A tryptophan set in a helix, with a proline beside it and a tyrosine on another helix nearby, marks the site considered here. The target is a family 4 glycosyltransferase from Actinomycetota, possibly a single domain of it, and the binder is a 77-residue minibinder. Every structure and every change in binding below is computed, not measured.

Target sequence: MQADVLFDATPLDRDHAARGIGAAVRGMAEGLAGLPDEQRPAFLIAGDGENAPLTPERYSVRWPHFRVRRLPDPWPMATIERHVRGLRPSLFHSTQAQLLPTGMPSVVTLYDLIPAAYPKLFLAGAGRRAEASAYRRWMKRLPDARLLLCISQETAADAVRLAGADPARVRVVPLAAPPAPLPAGEVPDDPYILMSGGLEPHKNPWPVVSALAMLPEPLRLVMTGPWGGRRVRLLRDYAHRAGVLHRVDLLGHVPASRLAALREGAVAVVVPSIKEGFGLPVLEAMEAGVPVIASDTPALREVGVDGPRYEDPFDTAGWADAIAEAWQEPEVRKAASIGGPSRAKQFSWDRTTELVTQAYDEVLAA

Starting binder: MRRRIRRRKRERFRRIERRVRRLKRNGGLSAREIFSRVLESVDDAVDFPLIYFLIHFLVSNPDGDDIIDDIIDFLLD

Computed backbone of the complex, before any changes:
């Protein structure tokens, strides 16, 4: 290959359920693909690379054609490793938060260390011993990366504290919001708060659902996200027992244009997470000029600064007070409509791309 | 047997429920303080996310609701 850097774009076409890193990989890949030929990396793509940027240097990873079983499949990472070794880049950029033992210098984008921060929530239990062991082995390798590109200062601090990374090898490379589509589609007639995203344990919807019970009709809670199965049933049961299920709209996945409409129409966007790697929902709501009520956590404060109202993720009464204020005080929406977009303008994929290329130049100069 | 597993899990959740209710009755404790004390007393429990859910529910809602059978059914589903 002729480019010095090989960027892992394989996540864009491998697993639609791997949405946690998809927006980040897409934004970085598109930004890097827009660089002049001499600065543009080569892209490692999955199969035909239908969702990866169309650039002159694209190298396909072909997966084994095995019949599907419901077993974990280690072959994708080993296949990527083999292809990287065969291409022999001067630098490999891992976008899957793993250091592959390729023998090449690598930079690794690190999205979060949430399981390491909350091992009882994510790693405990007899049925999880193999997963927890694999996670710990993965973490032990992170410090060997030439650079860790952490998407927030909190993730960078966690890399040092929890993974033992050398601070001299850690860089903060913030994300940006994906392009906002034109808003379209159904929104409720009644006032509502919006919570978007998954239902992983750290997302912590519980105090918001309980806070709704402290607030009068006709206020609703709208929830969106690519979720299903058992966590949705548990959420429904919680809302039922709190006496508010009839006020909760569990929409599941919605198109991006409808999510934009729901965001714009919301009384507030709520982000009650106990920990985040970056806080894209906060940034997206601020870009739209919508009031934000967020947990008082370092990553959410890093994105939001003075924009959001911050609450203790365990204080249901505080959430209820914050929601009531956003609903009933016009000055909250007025302030958000000005301050939110102003803060959001400090995040761009152009800036992210600049920081990534600075990291490439740093490694290649050494 | 599933019956034995169900009974052990029910007993564990009942102990957590009683501890949360006791801490709420004592007064003067914030939700965060109750959460911290209960979470620290729970050892390597399987299903820790459901314990987290249970504590949130018990702290945030009036006493008297019994969700433990529903949690157990959910776990065994």
């Amino acid at each position: 290959m002729q480019a010095d850097v090989l960027f892992d774009a394989t996540p864009l076409d491998r697993d639609h359920a791997a949405r946690g890193i998809g927006a980040a990989v897409r934004g970085m890949a598109e930004g890097l693909a827009g660089l002049p030929d001499e600065q543009r990396p080569a892209f490692l793509i999955a199969g035909d690379g239908e969702n990866a940027p169309l650039t002159p240097e694209r190298y396909s990873v072909r997966w084994p054609h095995f019949r599907v079983r419901r077993l974990p499949d280690p072959w994708p990472m080993a296949t990527i490793e083999r292809h990287v070794r065969g291409l022999r880049p001067s630098l490999f950029h891992s976008t899957q938060a793993q250091l592959l033992p390729t023998g090449m210098p690598s930079v690794v984008t690190l999205y979060d260390l949430i399981p390491a921060a909350y091992p009882k929530l994510f790693l405990a239990g007899a049925g999880r011993r193999a997963e927890a062991s694999a996670y710990r082995r993965w973490m032990k390798r992170l410090p060997d990366a030439r650079l860790l590109l952490c998407i927030s200062q909190e993730t960078a601090a966690d890399a040092v504290r929890l993974a033992g990374a050398d601070p001299a090898r850690v860089r903060v490379v913030p994300l940006a919001a994906p392009p906002a589509p034109l808003p379209a589609g159904e929104v409720p007639d009644d006032p509502y708060i919006l919570m978007s995203g998954g239902l992983e344990p750290h997302k912590n919807p519980w105090p918001v659902v309980s806070a709704l019970a402290m607030l009068p009709e006709p206020l609703r809670l709208v929830m969106t996200g690519p979720w299903g199965g058992r966590r949705v049933r548990l959420l429904r049961d919680y809302a039922h027992r709190a006496g508010v299920l009839h006020r909760v709209d569990l929409l599941g996945h919605v198109p991006a244009s409808r999510l934009a409409a729901l965001r714009e129409g919301a009384v507030a966007v709520v982000v009650p997470s106990i920990k985040e790697g970056f806080g894209l929902p906060v940034l997206e709501a601020m870009e739209a000029g919508v009031p934000v009520i967020a947990s008082d956590t370092p990553a959410l404060r890093e994105v939001g600064v003075d924009g959001p109202r911050y609450e203790d993720p365990f204080d249901t009464a505080g959430w209820a007070d914050a929601i009531a204020e956003a609903w009933q005080e016009p000055e909250v929406r007025k302030a958000a409509s000005i301050g939110g977009p102003s803060r959001a303008k400090q995040f761009s994929w152009d800036r992210t791309t600049e920081l990534v290329t600075q990291a490439y130049d740093e490694v290649l100069a050494a | 047997m599933r019956r034995r597993i169900r009974r052990r899990k029910r007993e564990r959740f009942r102990r957590i429920e009683r501890r949360v209710r006791r801490l709420k009755r004592n007064g003067g404790l914030s939700a965060r303080e109750i959460f911290s004390r209960v979470l620290e007393s729970v050892d390597d429990a399987v299903d820790f996310p459901l314990i987290y859910f249970l504590i949130h529910f018990l702290v945030s809602n009036p006493d008297g609701d019994d969700i433990i059978d529903d949690i157990i059914d959910f776990l065994l589903d």

Residues numbered up to 77 are the binder's, and all those numbered above 100 are the target's. Each step modifies the baseline, meaning the best design so far. The first baseline is the starting binder, which the prediction cannot place reliably on the target.

## Step 1: positions 48, 52 and 57

Phe48→Pro, Tyr52→His and Phe57→Ser replace three aromatics in the binder's third helix, none with an established partner. The predicted interaction keeps about the strength of the baseline, and the replacements are not adopted. The variant has no settled pose either, so the tie says little about these positions.

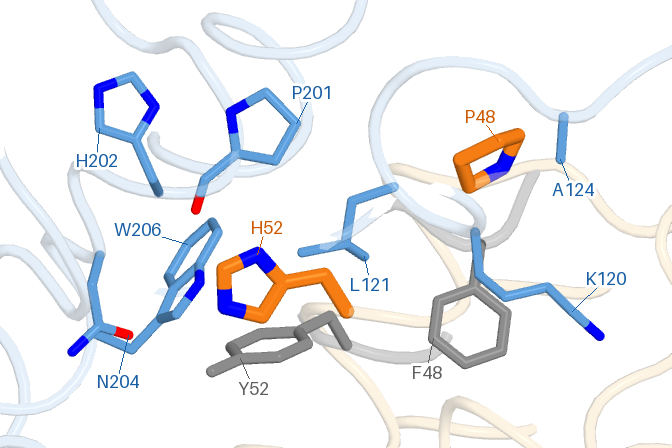
Tyr52→His and Phe48→Pro near target Leu121, Asn204 and Trp206, with old side chains in gray, new ones in orange and target residues in blue. Dashes in these pictures mark polar contacts in a single prediction; the text counts only contacts that most of the models share.

## Step 2: position 52

Tyr52→Val puts a small, branched side chain in place of a ring whose contacts are unknown. It may leave the binder less potent at binding, according to the prediction, so Tyr52 stays. Placement remains uncertain, and the loss of aromatic surface is only a possible cause.

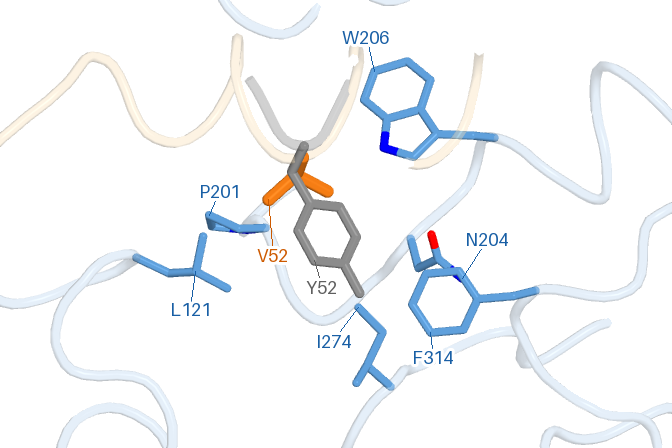
Tyr52→Val with target Leu121, Asn204, Trp206 and Ile274.

## Step 3: positions 65, 70 and 77

Asp65→Trp and Asp70→Arg in the fourth helix, with Asp77→Trp at the chain's end, remove three acids that have no defined contacts. Predicted affinity goes down, and the set is dropped. With no reliable pose, the effects of charge and bulk cannot be separated.

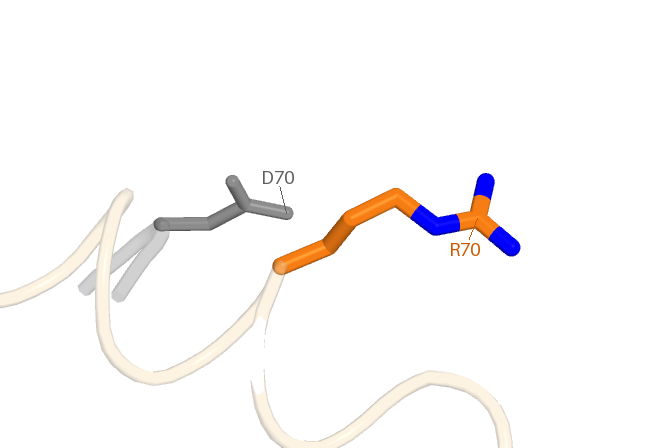
Asp70→Arg, with the old binder laid onto the new pose and no target residue close enough to draw.

## Step 4: position 61

Asn61→Gly removes a side chain, again without known partners, from the loop after the third helix. The variant is predicted to show weaker binding than the baseline, which stands. Glycine may loosen the loop, but there is no dependable structure to confirm it.

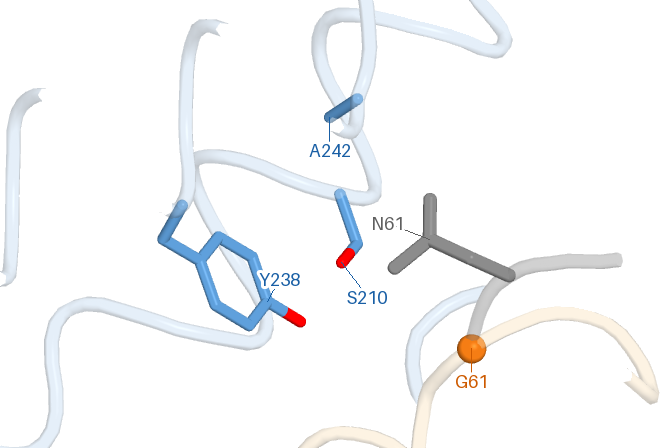
Asn61→Gly with target Ser210, Tyr238 and Ala242.

## Step 5: positions 35, 40 and 57

Phe35→Lys and Glu40→Val in the second helix accompany Phe57→Leu in the third; none of the original residues can yet be placed. Predicted affinity is compromised, and all three are discarded. The pose is still unresolved, and no single replacement can be blamed.

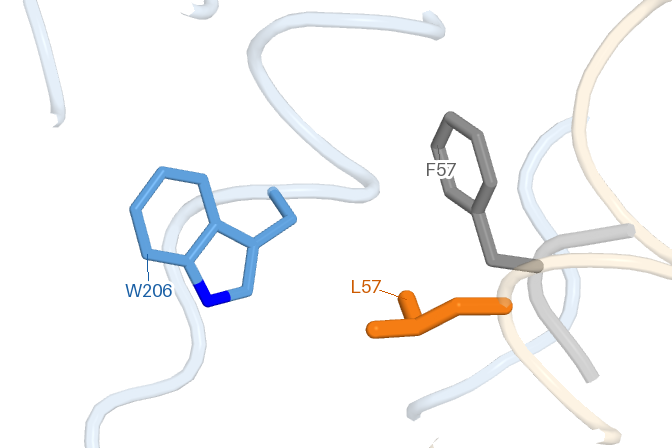
Phe57→Leu near target Trp206, with the old binder laid onto the new pose.

## Step 6: position 53

Phe53→Tyr adds a hydroxyl to a third-helix ring with no assigned contacts. The modelled interaction gains greatly in strength, and this variant becomes the baseline.

A credible pose now appears. Tyr53 lies against the target's Trp206, Leu234 and Tyr238, and hydrogen-bonds to Asp237 and the backbone of Tyr238. The side chain suits a hydrophobic patch with a polar edge, and in this background the hydroxyl probably helps fix one orientation.

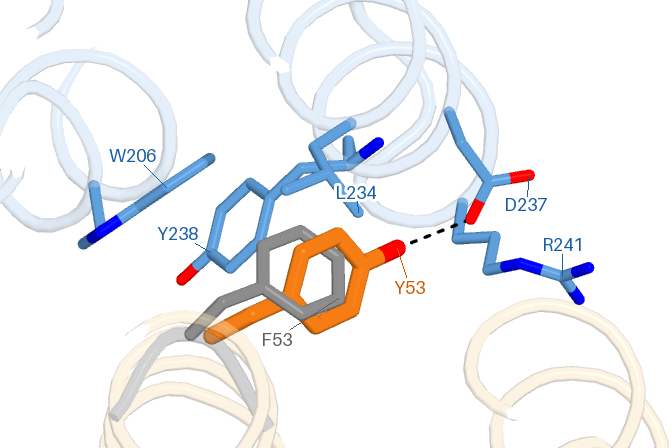
Phe53→Tyr with target Trp206, Leu234, Asp237 and Tyr238.

## Step 7: position 71

Ile71→Phe enlarges a fourth-helix residue that rests against the target's Arg241. The binder is predicted to be far less potent, so the baseline holds.

Phe71 only grazes Arg241. Asn61 gains a hydrogen bond to Ser210 and Asp70 a salt bridge to Arg241, but packing is lost between Leu50 and Leu234, His56 and Tyr238, and Ser60 and Thr316. Among these particular neighbours, the ring seems to shift the third helix out of position.

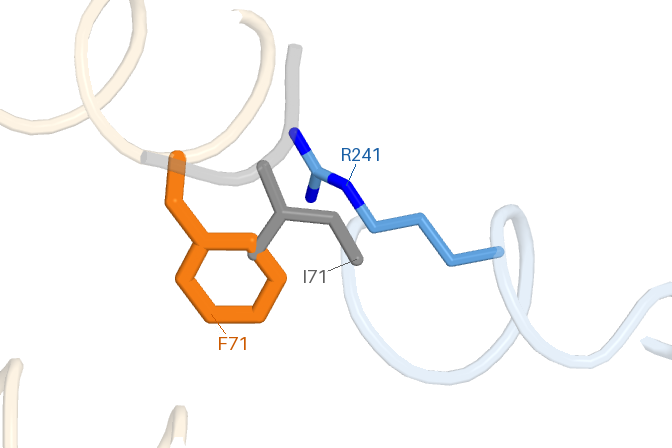
Ile71→Phe with target Arg241.

## Step 8: position 57

Phe57→Val shrinks a residue that packs against the target's Tyr238 and Arg241 and hydrogen-bonds to Tyr238 through its own backbone. Computed affinity falls steeply, and Phe57 is retained. The binder can no longer be placed with confidence. Valine has less reach and is a poorer helix former, and either could contribute.

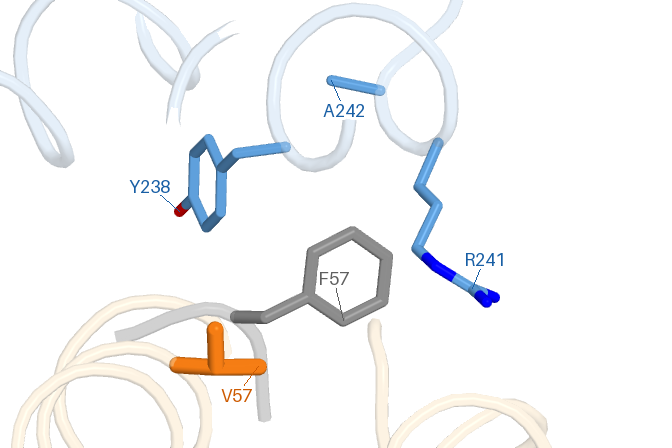
Phe57→Val with target Tyr238, Arg241 and Ala242.

## Step 9: position 50

Leu50→Lys introduces a charge where the third helix touches the target's Leu234. The variant is predicted to show stronger binding and takes over as the baseline.

Lys50 still meets Leu234, probably through its aliphatic stem. Tyr53 gains packing against Asp237, while Asp70 loses a backbone hydrogen bond to Arg241. No new salt bridge appears, and these small shifts do not clearly explain the gain.

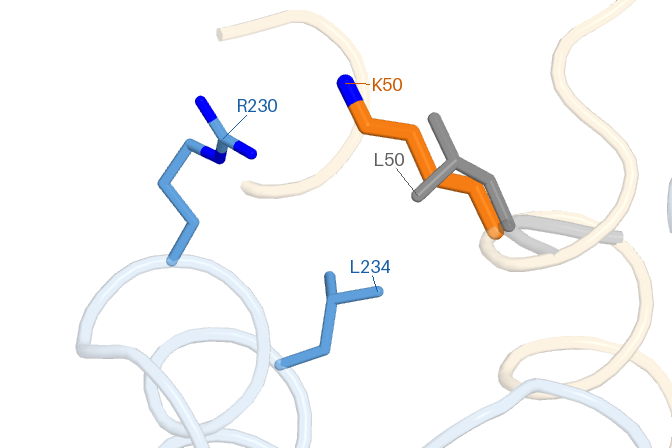
Leu50→Lys with target Arg230 and Leu234.

## Step 10: positions 44, 71 and 74

Asp44→Gln, Ile71→Phe and Phe74→Thr come together. In the baseline, loop residue Asp44 shares a backbone hydrogen bond with the target's Gly125, Ile71 contacts Arg241, and fourth-helix Phe74 covers Arg233, Leu234 and Asp237. Predicted affinity is severely compromised, and none is carried forward.

Gln44 merely brushes Ala124 and Gly125, while Phe71 packs against Arg241. Thr74 touches Asp237 and hydrogen-bonds to Arg241 but gives up Arg233 and Leu234. Reduced coverage and the lost loop bond are plausible causes, though neither is isolated.

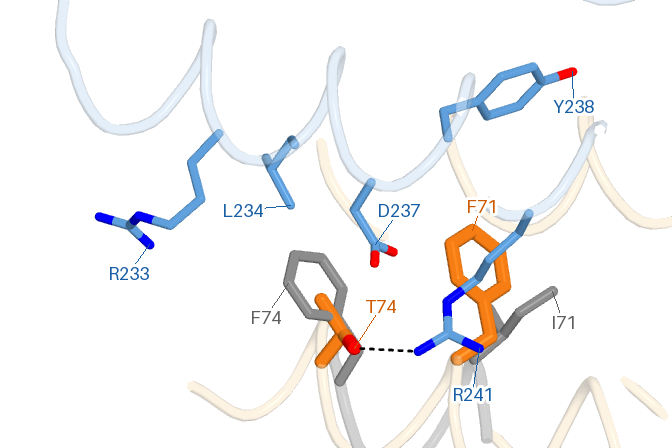
Phe74→Thr and Ile71→Phe with target Arg233, Leu234, Asp237 and Arg241.

## Step 11: position 31

Ala31→Arg lengthens a second-helix residue that sits against the target's Phe314. The modelled interaction loses much of its strength, so Ala31 stays.

Arg31 keeps Phe314 and forms a salt bridge with Asp315, and Tyr52 gains contacts with Pro201 and Asn204. However, Tyr53 loses its Asp237 packing and its bond to the Tyr238 backbone, and Leu39 loses its backbone bond to Lys120. Accommodating arginine apparently disturbs more than the salt bridge repays.

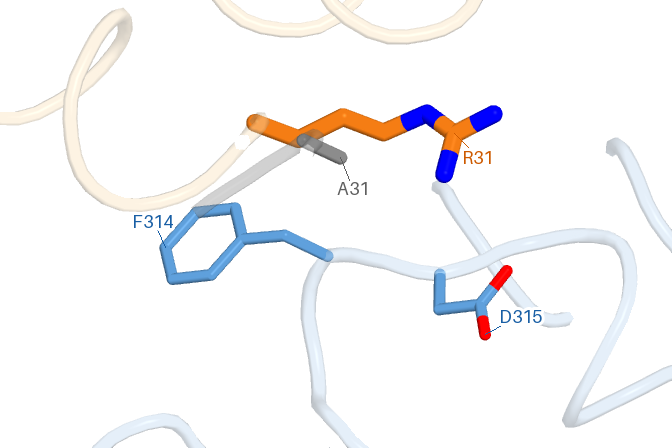
Ala31→Arg with target Phe314 and Asp315.

## Step 12: position 57

Phe57→Glu substitutes an acid for the ring now lying against the target's Tyr238, Arg241 and Ala242. The prediction makes the binder far less potent, and the baseline is unchanged.

Glu57 touches and hydrogen-bonds to Tyr238 but leaves the other two, forming no salt bridge with Arg241. Tyr53 also comes away from Trp206. Together with the valine result, this suggests that the position benefits from a broad nonpolar side chain.

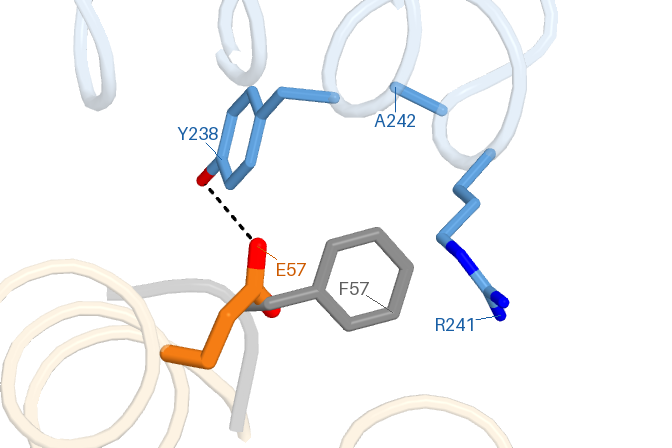
Phe57→Glu with target Tyr238, Arg241 and Ala242.

## Step 13: positions 53, 56 and 71

Tyr53→Leu, His56→Phe and Ile71→Phe are combined. Tyr53 holds the Trp206, Leu234 and Tyr238 patch, with hydrogen bonds to Asp237 and the Tyr238 backbone. His56, a turn further along, bonds to Asn204 and touches Trp206, Pro207, Tyr238 and Phe314, while Ile71 meets Arg241. Predicted affinity rises, and all three are kept.

Leu53 retains the hydrophobic patch without the hydrogen bonds, so these are dispensable in this combination. Phe56 packs against Trp206, Pro207 and Phe314. Phe71 reaches both Arg241 and Tyr238, while Phe57 releases Tyr238. The smaller leucine may make room for a ring at 71 that fared poorly alongside Tyr53, but credit belongs to the set.

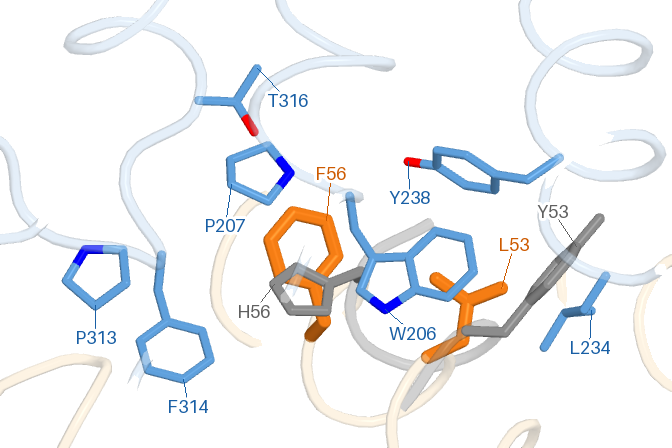
His56→Phe and Tyr53→Leu with target Trp206, Pro207, Leu234, Tyr238 and Phe314.

## What the predictions favor

The best design overall carries Lys50, Leu53, Phe56 and Phe71. It has a confidently modelled interface and is predicted to bind far better than the start.

Final binder: MRRRIRRRKRERFRRIERRVRRLKRNGGLSAREIFSRVLESVDDAVDFPKIYLLIFFLVSNPDGDDIIDDFIDFLLD

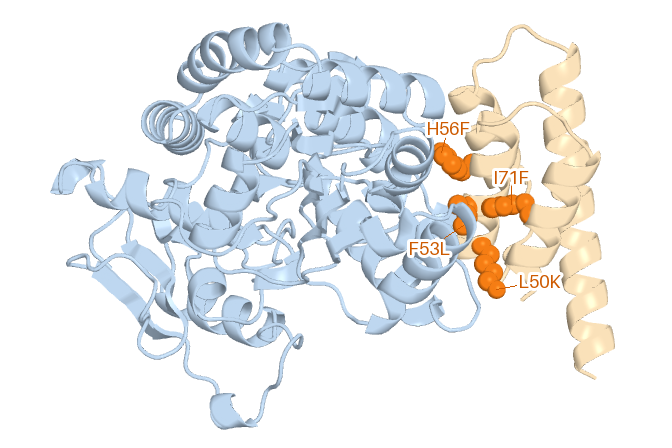
The whole final complex, with the target pale blue, the binder pale orange and side chains that differ from the start as orange spheres.

The predictions favor a mostly hydrophobic third helix across the target's Trp206, with aromatics at binder positions 52 and 56 and, in their company, leucine at 53 reaching Leu234 and Tyr238. Lysine is preferred to leucine at 50. Phenylalanines at 71 and 74 cover Tyr238 and Arg241, although the ring at 71 is favored only together with Leu53 and Phe56.

On the flanks, Ala31, Arg32, Phe35 and Val59 surround the target's Phe314, while Leu39 and Phe48 cover Lys120 and Leu121. Polar links include Asp44 to Lys120, Tyr52 to Asn204, and Arg32 and Ser60 to the target backbone.

The models argue against arginine in place of the small residue at 31, and against valine or glutamate at 57, even though Phe57 is not a main contact in the final pose. They also warn against trading packing for an extra salt bridge or hydrogen bond, which repeatedly accompanies weaker predicted binding.